Interviewer: A tryptophan sits on a loop of our target, a BTB domain-containing protein from Caerostris, and the binder is a nanobody, numbered sequentially along its chain.

The target sequence: MKEDIWRRRGNCWTIGERFELDRQMGLLTDVVFVVGKDGSTSNFKAHKVILASGSPVFEKMFCGTPRDDTNLFRIPDVTSMGFKSVLDSLYDQEVSLSDLKNAFETYVAANKYEVARLMMQAELYVSREVTRDTALKILVIAAKLKMRNVIKRCTSVIEDNADYILASDNFITMPWKIVKRIMKMKLKASQMQVLYAAARWRNINGTC

The starting nanobody: EVQLVESGGGLVQAGGSLRLSCVASGINVRTRAMAWYRQPPGNERDWVATILGKRIIYADSVKGRFTVSRDNAKNTLYLQMNSLEPEDTATYYCWDYQSDIWGQGTLVTVSS

Co-folded model of the target and the binder:
């Protein structure tokens, strides 16, 4: 049953909220994205003008290179959840981060499309999840993604809890690059604790 | 597939209160623009309220008396109706903007 056009013109709605309603209804949308890694994809309709106004990457995609009116883009290098968060942020909608996986996926997508506010939101979420029990695993991913504020947070937690962390099972599973980074930190542990932890790691991961 | 199921309708005296529920499946009520509509007997369907994110707007005829809320854990949209009047008698529907799916409705009768 067709809805009256007047429902889109609610007197109290902001321009941004009206564009979000139009996105959800598929009204005046002019682009479709097929998004997903590893063969699992989702389709997203959007308005080019909204995306280009909030992302220099989308601006170049839509305005920088003339195309044969292509309105379909395949995005295989980010997850559907991360891409949805980018679209929601560009439409000024609330982005809810539910766990670390969501936050990292969101950061990857936000970084790709240069959506700085969303990158900062994801970094803040990850930083709040850093504890003495999570710091090592978070540091591995944060270093790969170059999340500077998260790296600083992890470094502080590792330095302050070095005796606990160096003795942990998580430490011996760390890649060499992370172990090397940790050994350059100002660790609150005795020299013997540090040497013993290095020996433990080498015994498990080295060539004997 | 999207399904919306309204409940909580019934007979109530003027001045009374009633809470309607709309249980959704196939969508996430947290992120969807959704609406309440009502159809008085023998009349066209009238807009009651719309929710998008934290923003809720109401028709003038219900403003101050009706409140929309949601419970994301139960994936449910609510309509709290207070100070009911006989003119509020209608079948009440919830609606999802994106899918254009309606519930089957729940009848509210307000007696004088």
């Amino acid at each position: 049953m067709k809805e009256d056009i007047w429902r889109r013109r609610g007197n109290c709605w902001t321009i941004g909220e009206r564009f979000e309603l139009d996105r959800q209804m598929g009204l005046l949308t002019d682009v479709v994205f097929v998004v997903g890694k590893d063969g699992s994809t989702s389709n997203f309709k959007a308005h080019k003008v909204i995306l280009a106004s909030g992302s220099p990457v989308f601006e170049k995609m839509f305005c920088g290179t003339p195309r044969d009116d292509t309105n379909l883009f395949r995005i295989p290098d980010v997850t559907s959840m991360g891409f949805k968060s980018v679209l929601d942020s560009l439409y000024d909608q609330e982005v809810s981060l539910s766990d670390l996986k969501n936050a990292f996926e969101t950061y990857v997508a936000a970084n790709k499309y240069e959506v700085a506010r969303l990158m900062m939101q994801a970094e803040l979420y990850v930083s709040r999840e850093v504890t003495r029990d999570t710091a090592l695993k978070i540091l591995v991913i944060a270093a790969k993604l170059k999340m500077r504020n998260v790296i600083k947070r992890c470094t502080s937690v590792i330095e302050d809890n070095a005796d606990y962390i160096l003795a942990s099972d998580n430490f011996i599973t760390m890649p060499w690059k992370i172990v090397k980074r940790i050994m350059k930190m100002k660790l609150k542990a005795s020299q013997m604790q540090v040497l013993y932890a290095a020996a433990r790691w080498r015994n498990i991961n080295g060539t004997c | 597939e999207v399904q919306l199921v309204e409940s909580g309708g019934g007979l109530v005296q003027a001045g009374g209160s009633l809470r309607l529920s709309c249980v959704a499946s196939g969508i996430n009520v947290r992120t969807r623009a959704m609406a309440w509509y009502r159809q008085p007997p023998g009349n066209e369907r009238d807009w009651v309220a719309t929710i998008l994110g934290k923003r809720i707007i109401y028709a003038d005829s219900v403003k101050g008396r009706f409140t929309v809320s949601r419970d994301n854990a139960k994936n449910t949209l609510y309509l709290q109706m207070n100070s009911l009047e006989p003119e509020d008698t209608a079948t009440y529907y919830c609606w999802d903007y994106q899918s254009d799916i309606w519930g089957q409705g729940t009848l509210v009768t307000v007696s004088s």

What surrounds that tryptophan?

Designer: Every structure and outcome here is computed, with no affinity measurement behind it. The target's Trp13 lies against the nanobody's CDR2, which also reaches the helical residues Glu17, Glu20 and Leu21. The CDR1 backbone hydrogen-bonds to target Gln24, and CDR3 covers Leu21 and Met25.

Interviewer: What happens to affinity with valine in place of Ala33 and proline in place of Leu52?

Designer: Predicted affinity falls sharply, and the nanobody cannot be placed reliably. Ala33 makes a backbone hydrogen bond to target Gln24, while Leu52 nestles among Trp13, Glu17, Glu20 and Leu21. Valine might crowd the former contact, or proline distort CDR2. The start remains our baseline.

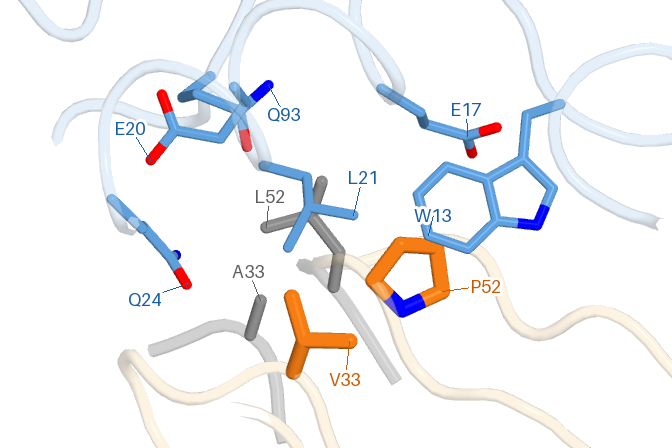
Proline at 52 and valine at 33 near Trp13, Leu21 and Gln24, with old side chains gray, new ones orange and target residues blue. In every panel, a dashed line is a polar contact in that particular model; the text goes by what most predictions agree on, which may be fewer bonds.

Interviewer: What do aspartate in place of Ile57 and arginine in place of Gln98 do to the interaction?

Designer: Nothing notable; the modelled interaction holds. Aspartate keeps target Trp13 but loses Cys12. Arginine, in CDR3, still meets Gln24 but approaches the similarly charged Arg23. New contacts elsewhere with target Lys2 and Ile5 may compensate. Neither substitution is kept.

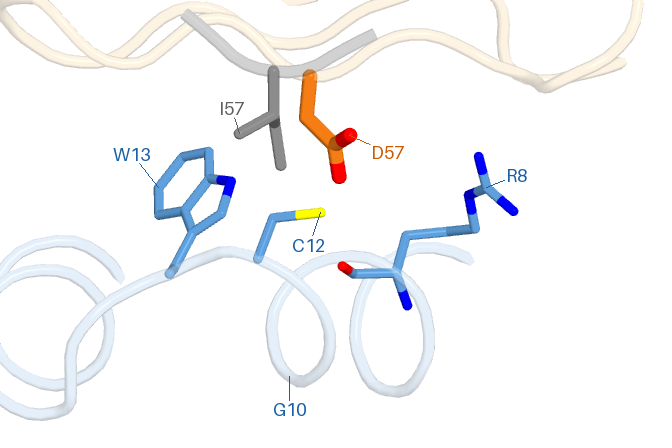
Aspartate at 57 with target Arg8, Cys12 and Trp13.

Interviewer: Do leucine in place of Val29 and lysine in place of Asp100 strengthen or weaken binding?

Designer: They are predicted to strengthen it, and both are kept. Neither old residue steadily touches the target, nor does the new leucine. Lysine grazes target Met25, and framework Tyr37 picks up Met1. These modest contacts don't clearly explain the gain.

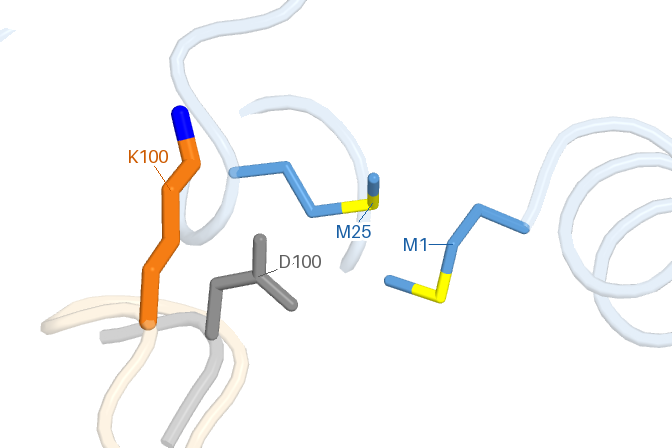
Lysine at 100 with target Met1 and Met25.

Interviewer: How does affinity respond to glutamate in place of Ile57?

Designer: Computed affinity rises, giving a new baseline. Isoleucine rests against target Arg8, Cys12 and Trp13. Glutamate trades Cys12 for Ile5 and adds a hydrogen bond to Trp13. Its methylene groups can still pack while its carboxylate accepts that bond, which probably explains the benefit.

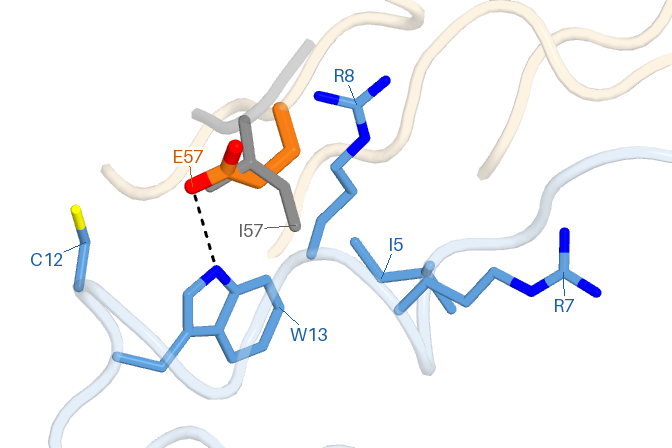
Glutamate at 57 with target Ile5, Arg8 and Trp13.

Interviewer: What about histidine in place of Leu52, with tyrosine in place of Glu57?

Designer: They greatly loosen the predicted interaction, leaving no dependable binding arrangement. Both baseline residues touch target Trp13, one through hydrophobic packing and the other with a hydrogen bond too. Rigid rings may fit poorly there, though I cannot single out either.

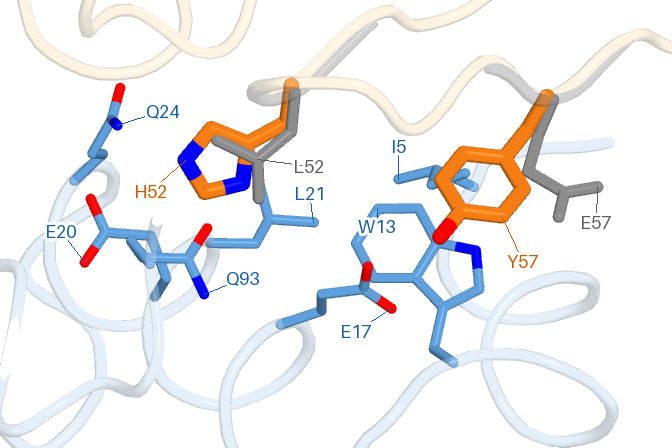
Histidine at 52 and tyrosine at 57, laid onto the baseline pose near target Trp13, Glu20 and Leu21.

Interviewer: Is binding stronger or weaker with arginine in place of Thr31 and proline in place of Ala33?

Designer: It is predicted to be much weaker, with no trustworthy pose. Both baseline residues bond to target Gln24 through their backbones, and Thr31 also bonds to Lys84. Proline lacks an amide hydrogen, and arginine would bring positive charge near that lysine; either could disrupt CDR1's grip.

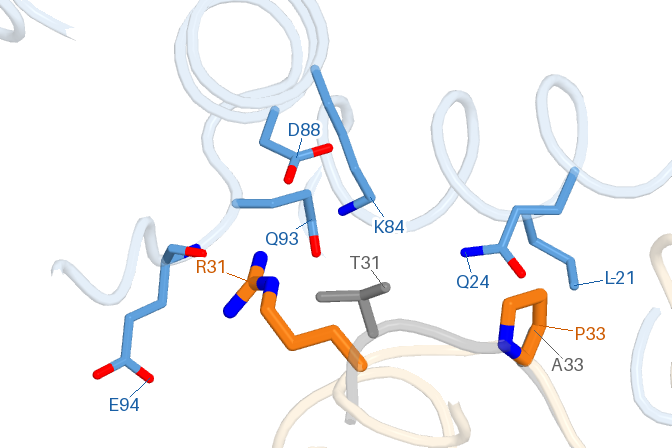
Arginine at 31 and proline at 33, laid onto the baseline pose near target Gln24 and Lys84.

Interviewer: Where does affinity go with glutamine in place of Arg32 and arginine in place of Gly53?

Designer: Predicted affinity rises, and both join the baseline. Position 32 only brushes target Gln24 before and after. Glycine has no lasting contact, whereas arginine forms a salt bridge with target Asp88, leans on Gln93 and hydrogen-bonds to the Glu94 backbone. That reach plausibly outweighs repulsion from nearby Lys84, although the substitutions aren't separated.

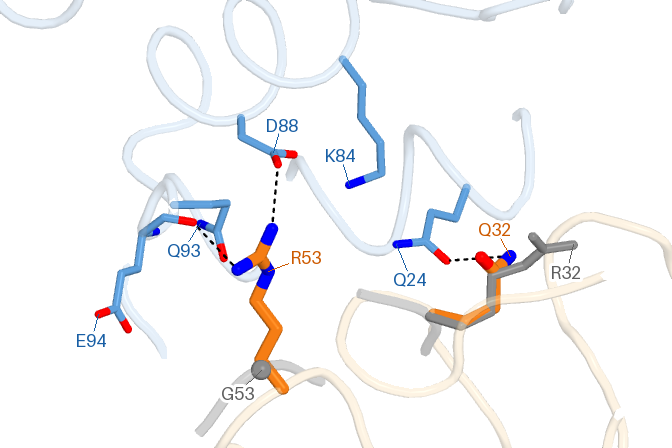
Arginine at 53 and glutamine at 32 with target Gln24, Lys84, Asp88, Gln93 and Glu94.

Interviewer: Say what asparagine in place of Thr31 and tyrosine in place of Arg55 do.

Designer: They loosen the modelled interaction considerably. Asparagine keeps the backbone bond to target Gln24 but loses Lys84. Tyrosine still lies against Trp13 and Glu17, without arginine's salt bridge to Glu17 or its bond to the Cys12 backbone. The nanobody's Arg53 salt bridge and Glu57 hydrogen bond also disappear, suggesting that packing cannot replace this polar network.

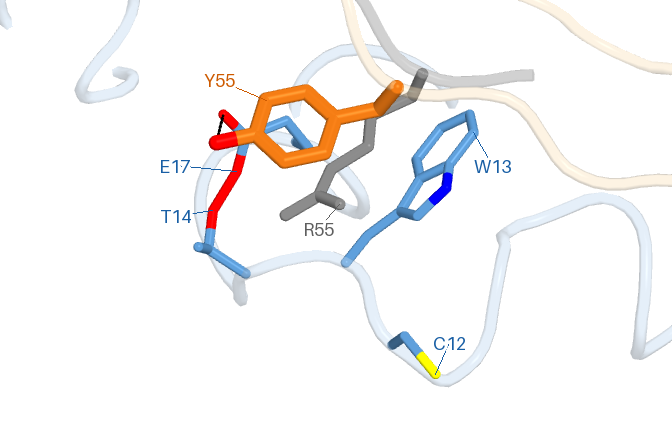
Tyrosine at 55 with target Cys12, Trp13 and Glu17.

Interviewer: Do alanine in place of Arg53 and leucine in place of Tyr97 help or hinder binding?

Designer: They are predicted to weaken it greatly. Alanine cannot reach target Asp88 or Glu94 and only skims Gln93. Leucine keeps Met25 but exchanges Leu21 for Trp6. The nanobody shifts, and its Glu57 loses the bond to Trp13, so the damage appears to spread.

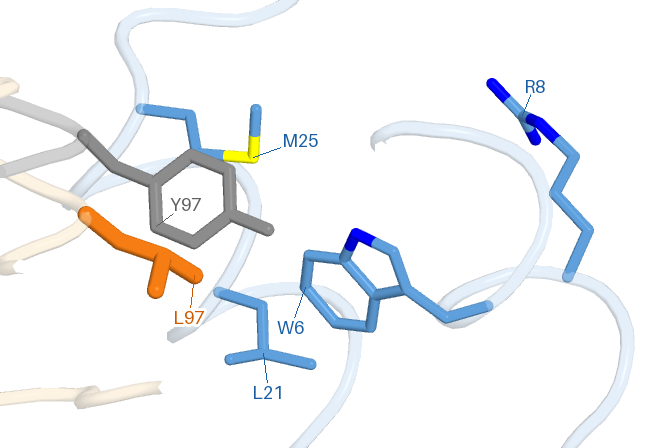
Leucine at 97 with target Trp6, Leu21 and Met25.

Interviewer: What happens with glutamate in place of Thr50?

Designer: Computed affinity falls. Threonine, in CDR2, just reaches target Arg8; glutamate brushes Ile5, Arg8, Arg9, Trp13 and Leu21 without forming a salt bridge. Despite some added contacts elsewhere, an unpaired charge in partly hydrophobic surroundings is probably costly.

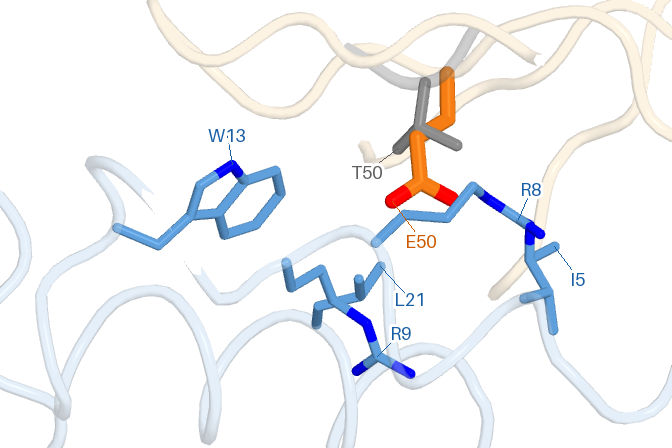
Glutamate at 50 with target Arg8, Arg9, Trp13 and Leu21.

Interviewer: How does the interaction fare with isoleucine in place of Leu52 and phenylalanine in place of Tyr97?

Designer: It loosens in the prediction. Isoleucine retains leucine's contacts with target Trp13, Glu20 and Leu21, while phenylalanine holds Met25 but loses Leu21. The missing hydroxyl may matter, or isoleucine's different branching.

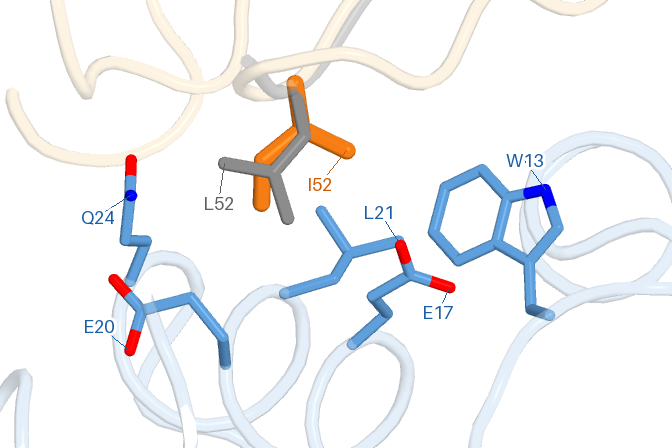
Isoleucine at 52 with target Trp13, Glu20 and Leu21.

Interviewer: Do serine in place of Arg30 and asparagine in place of Leu52 strengthen or weaken binding?

Designer: They are predicted to weaken it. Serine gives up a faint contact with target Ser96. Asparagine keeps Trp13 and bonds to the Glu17 backbone, but leaves Glu20 and Leu21. The lost packing seems the likelier cost, even with a new salt bridge from the nanobody's Arg53 to Glu20.

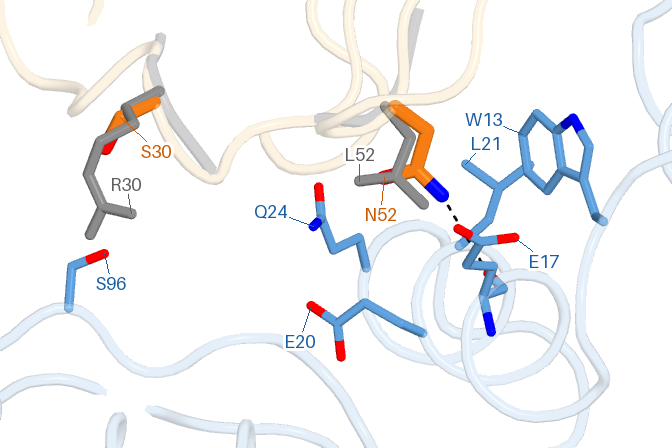
Asparagine at 52 and serine at 30 with target Trp13, Glu17, Leu21 and Ser96.

Interviewer: And affinity with leucine in place of Ala33 and arginine in place of Leu52?

Designer: Predicted affinity drops steeply, and no convincing pose emerges. Leucine adds bulk where the backbone meets target Gln24, and arginine puts charge where the baseline packs between Trp13 and Leu21. Either could be responsible.

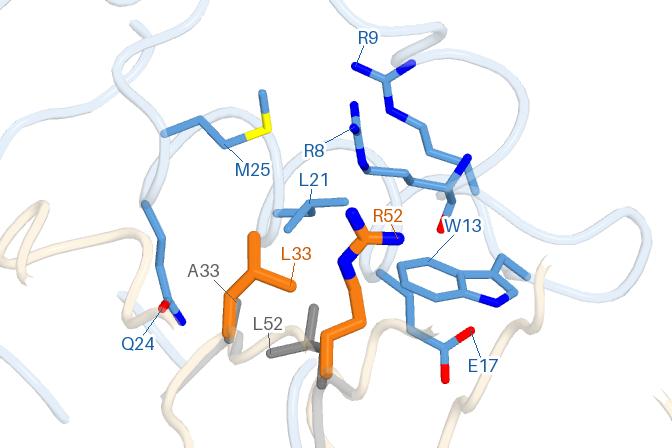
Leucine at 33 and arginine at 52, laid onto the baseline pose near target Trp13, Leu21 and Gln24.

Interviewer: What do phenylalanine in place of Leu52 and aspartate in place of Glu57 do?

Designer: They loosen the computed interaction markedly. Phenylalanine keeps leucine's partners and adds target Glu17, but the shorter aspartate only grazes Arg7 and Trp13, losing glutamate's hydrogen bond. The nanobody's Trp47 also leaves Arg8, and Tyr97 leaves Leu21. Aspartate is tolerated in the earlier variant, against isoleucine, so the larger ring may share the blame.

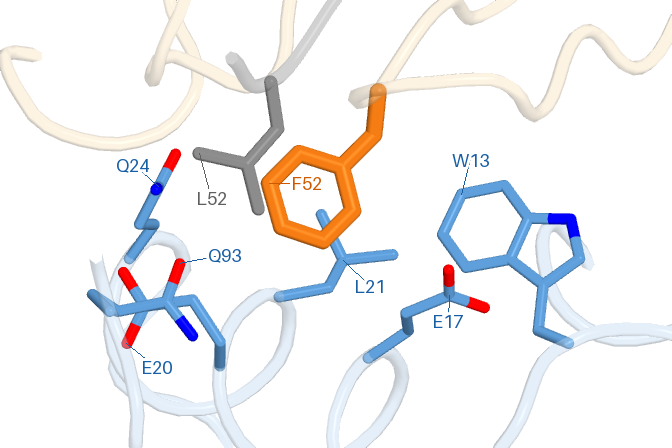
Phenylalanine at 52 with target Trp13, Glu17, Glu20 and Leu21.

Interviewer: Is binding stronger or weaker with asparagine in place of both Ala33 and Arg53?

Designer: It is predicted to be far weaker, and the placement is unreliable. At 53, asparagine lacks the charge and length for the salt bridge to target Asp88. At 33, it may crowd the backbone's approach to Gln24.

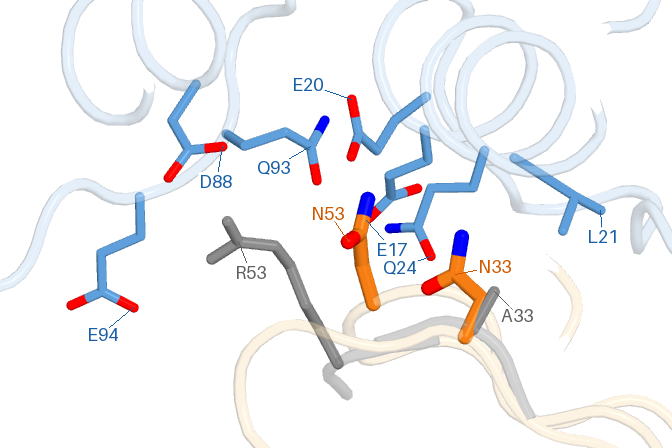
Asparagines at 33 and 53, laid onto the baseline pose near target Gln24, Asp88 and Glu94.

Interviewer: What becomes of affinity with lysine in place of Leu52 and histidine in place of Tyr97?

Designer: Modelled affinity falls heavily, again without a credible pose. Both baseline residues cover target Leu21, with leucine also meeting Trp13 and tyrosine Met25. More polar replacements presumably suit this hydrophobic patch poorly.

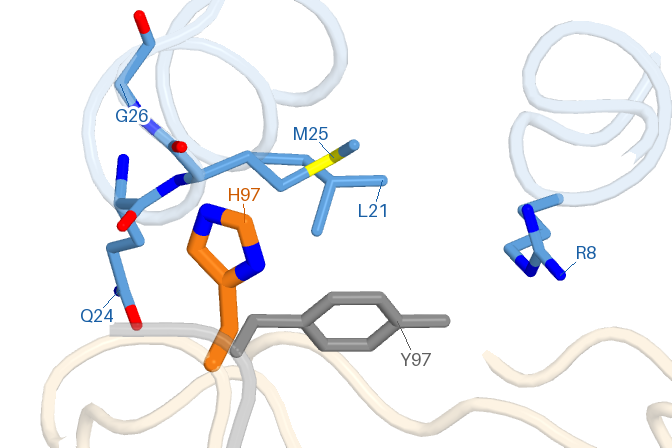
Histidine at 97, laid onto the baseline pose near target Leu21, Gln24 and Met25.

Interviewer: Which design comes out best overall?

Designer: The baseline carrying Leu29, Gln32, Arg53, Glu57 and Lys100. It is predicted to bind far better than the start, with moderate confidence in the interface.

Its sequence: EVQLVESGGGLVQAGGSLRLSCVASGINLRTQAMAWYRQPPGNERDWVATILRKRIEYADSVKGRFTVSRDNAKNTLYLQMNSLEPEDTATYYCWDYQSKIWGQGTLVTVSS

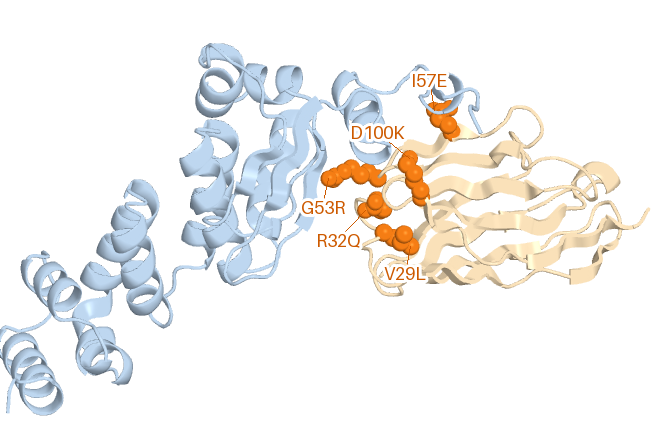
The final complex, with the target pale blue, the nanobody pale orange and side chains that differ from the start as orange spheres.

Interviewer: What does this target want from a binder?

Designer: The predictions favor a hydrophobic center, with the nanobody's Leu52 against target Trp13 and Leu21, and its Tyr97 over Leu21 and Met25. Around that, they favor long, charged side chains with specific partners: Arg53 for target Asp88, Arg55 for Glu17, and Glu57 for Trp13. Thr31 and a small Ala33 hold target Gln24 through their backbones. At the edges, framework Tyr37 and Trp47 meet target Arg8, Asp60 pairs with Arg7, and CDR3's Lys100 bonds to the Met25 backbone.

They argue against an unpaired acid at 50, bulk or proline at 33, and replacing Leu52 or Tyr97, even conservatively. Only the warning at 50 rests on a single substitution; the others are inferred from pairs.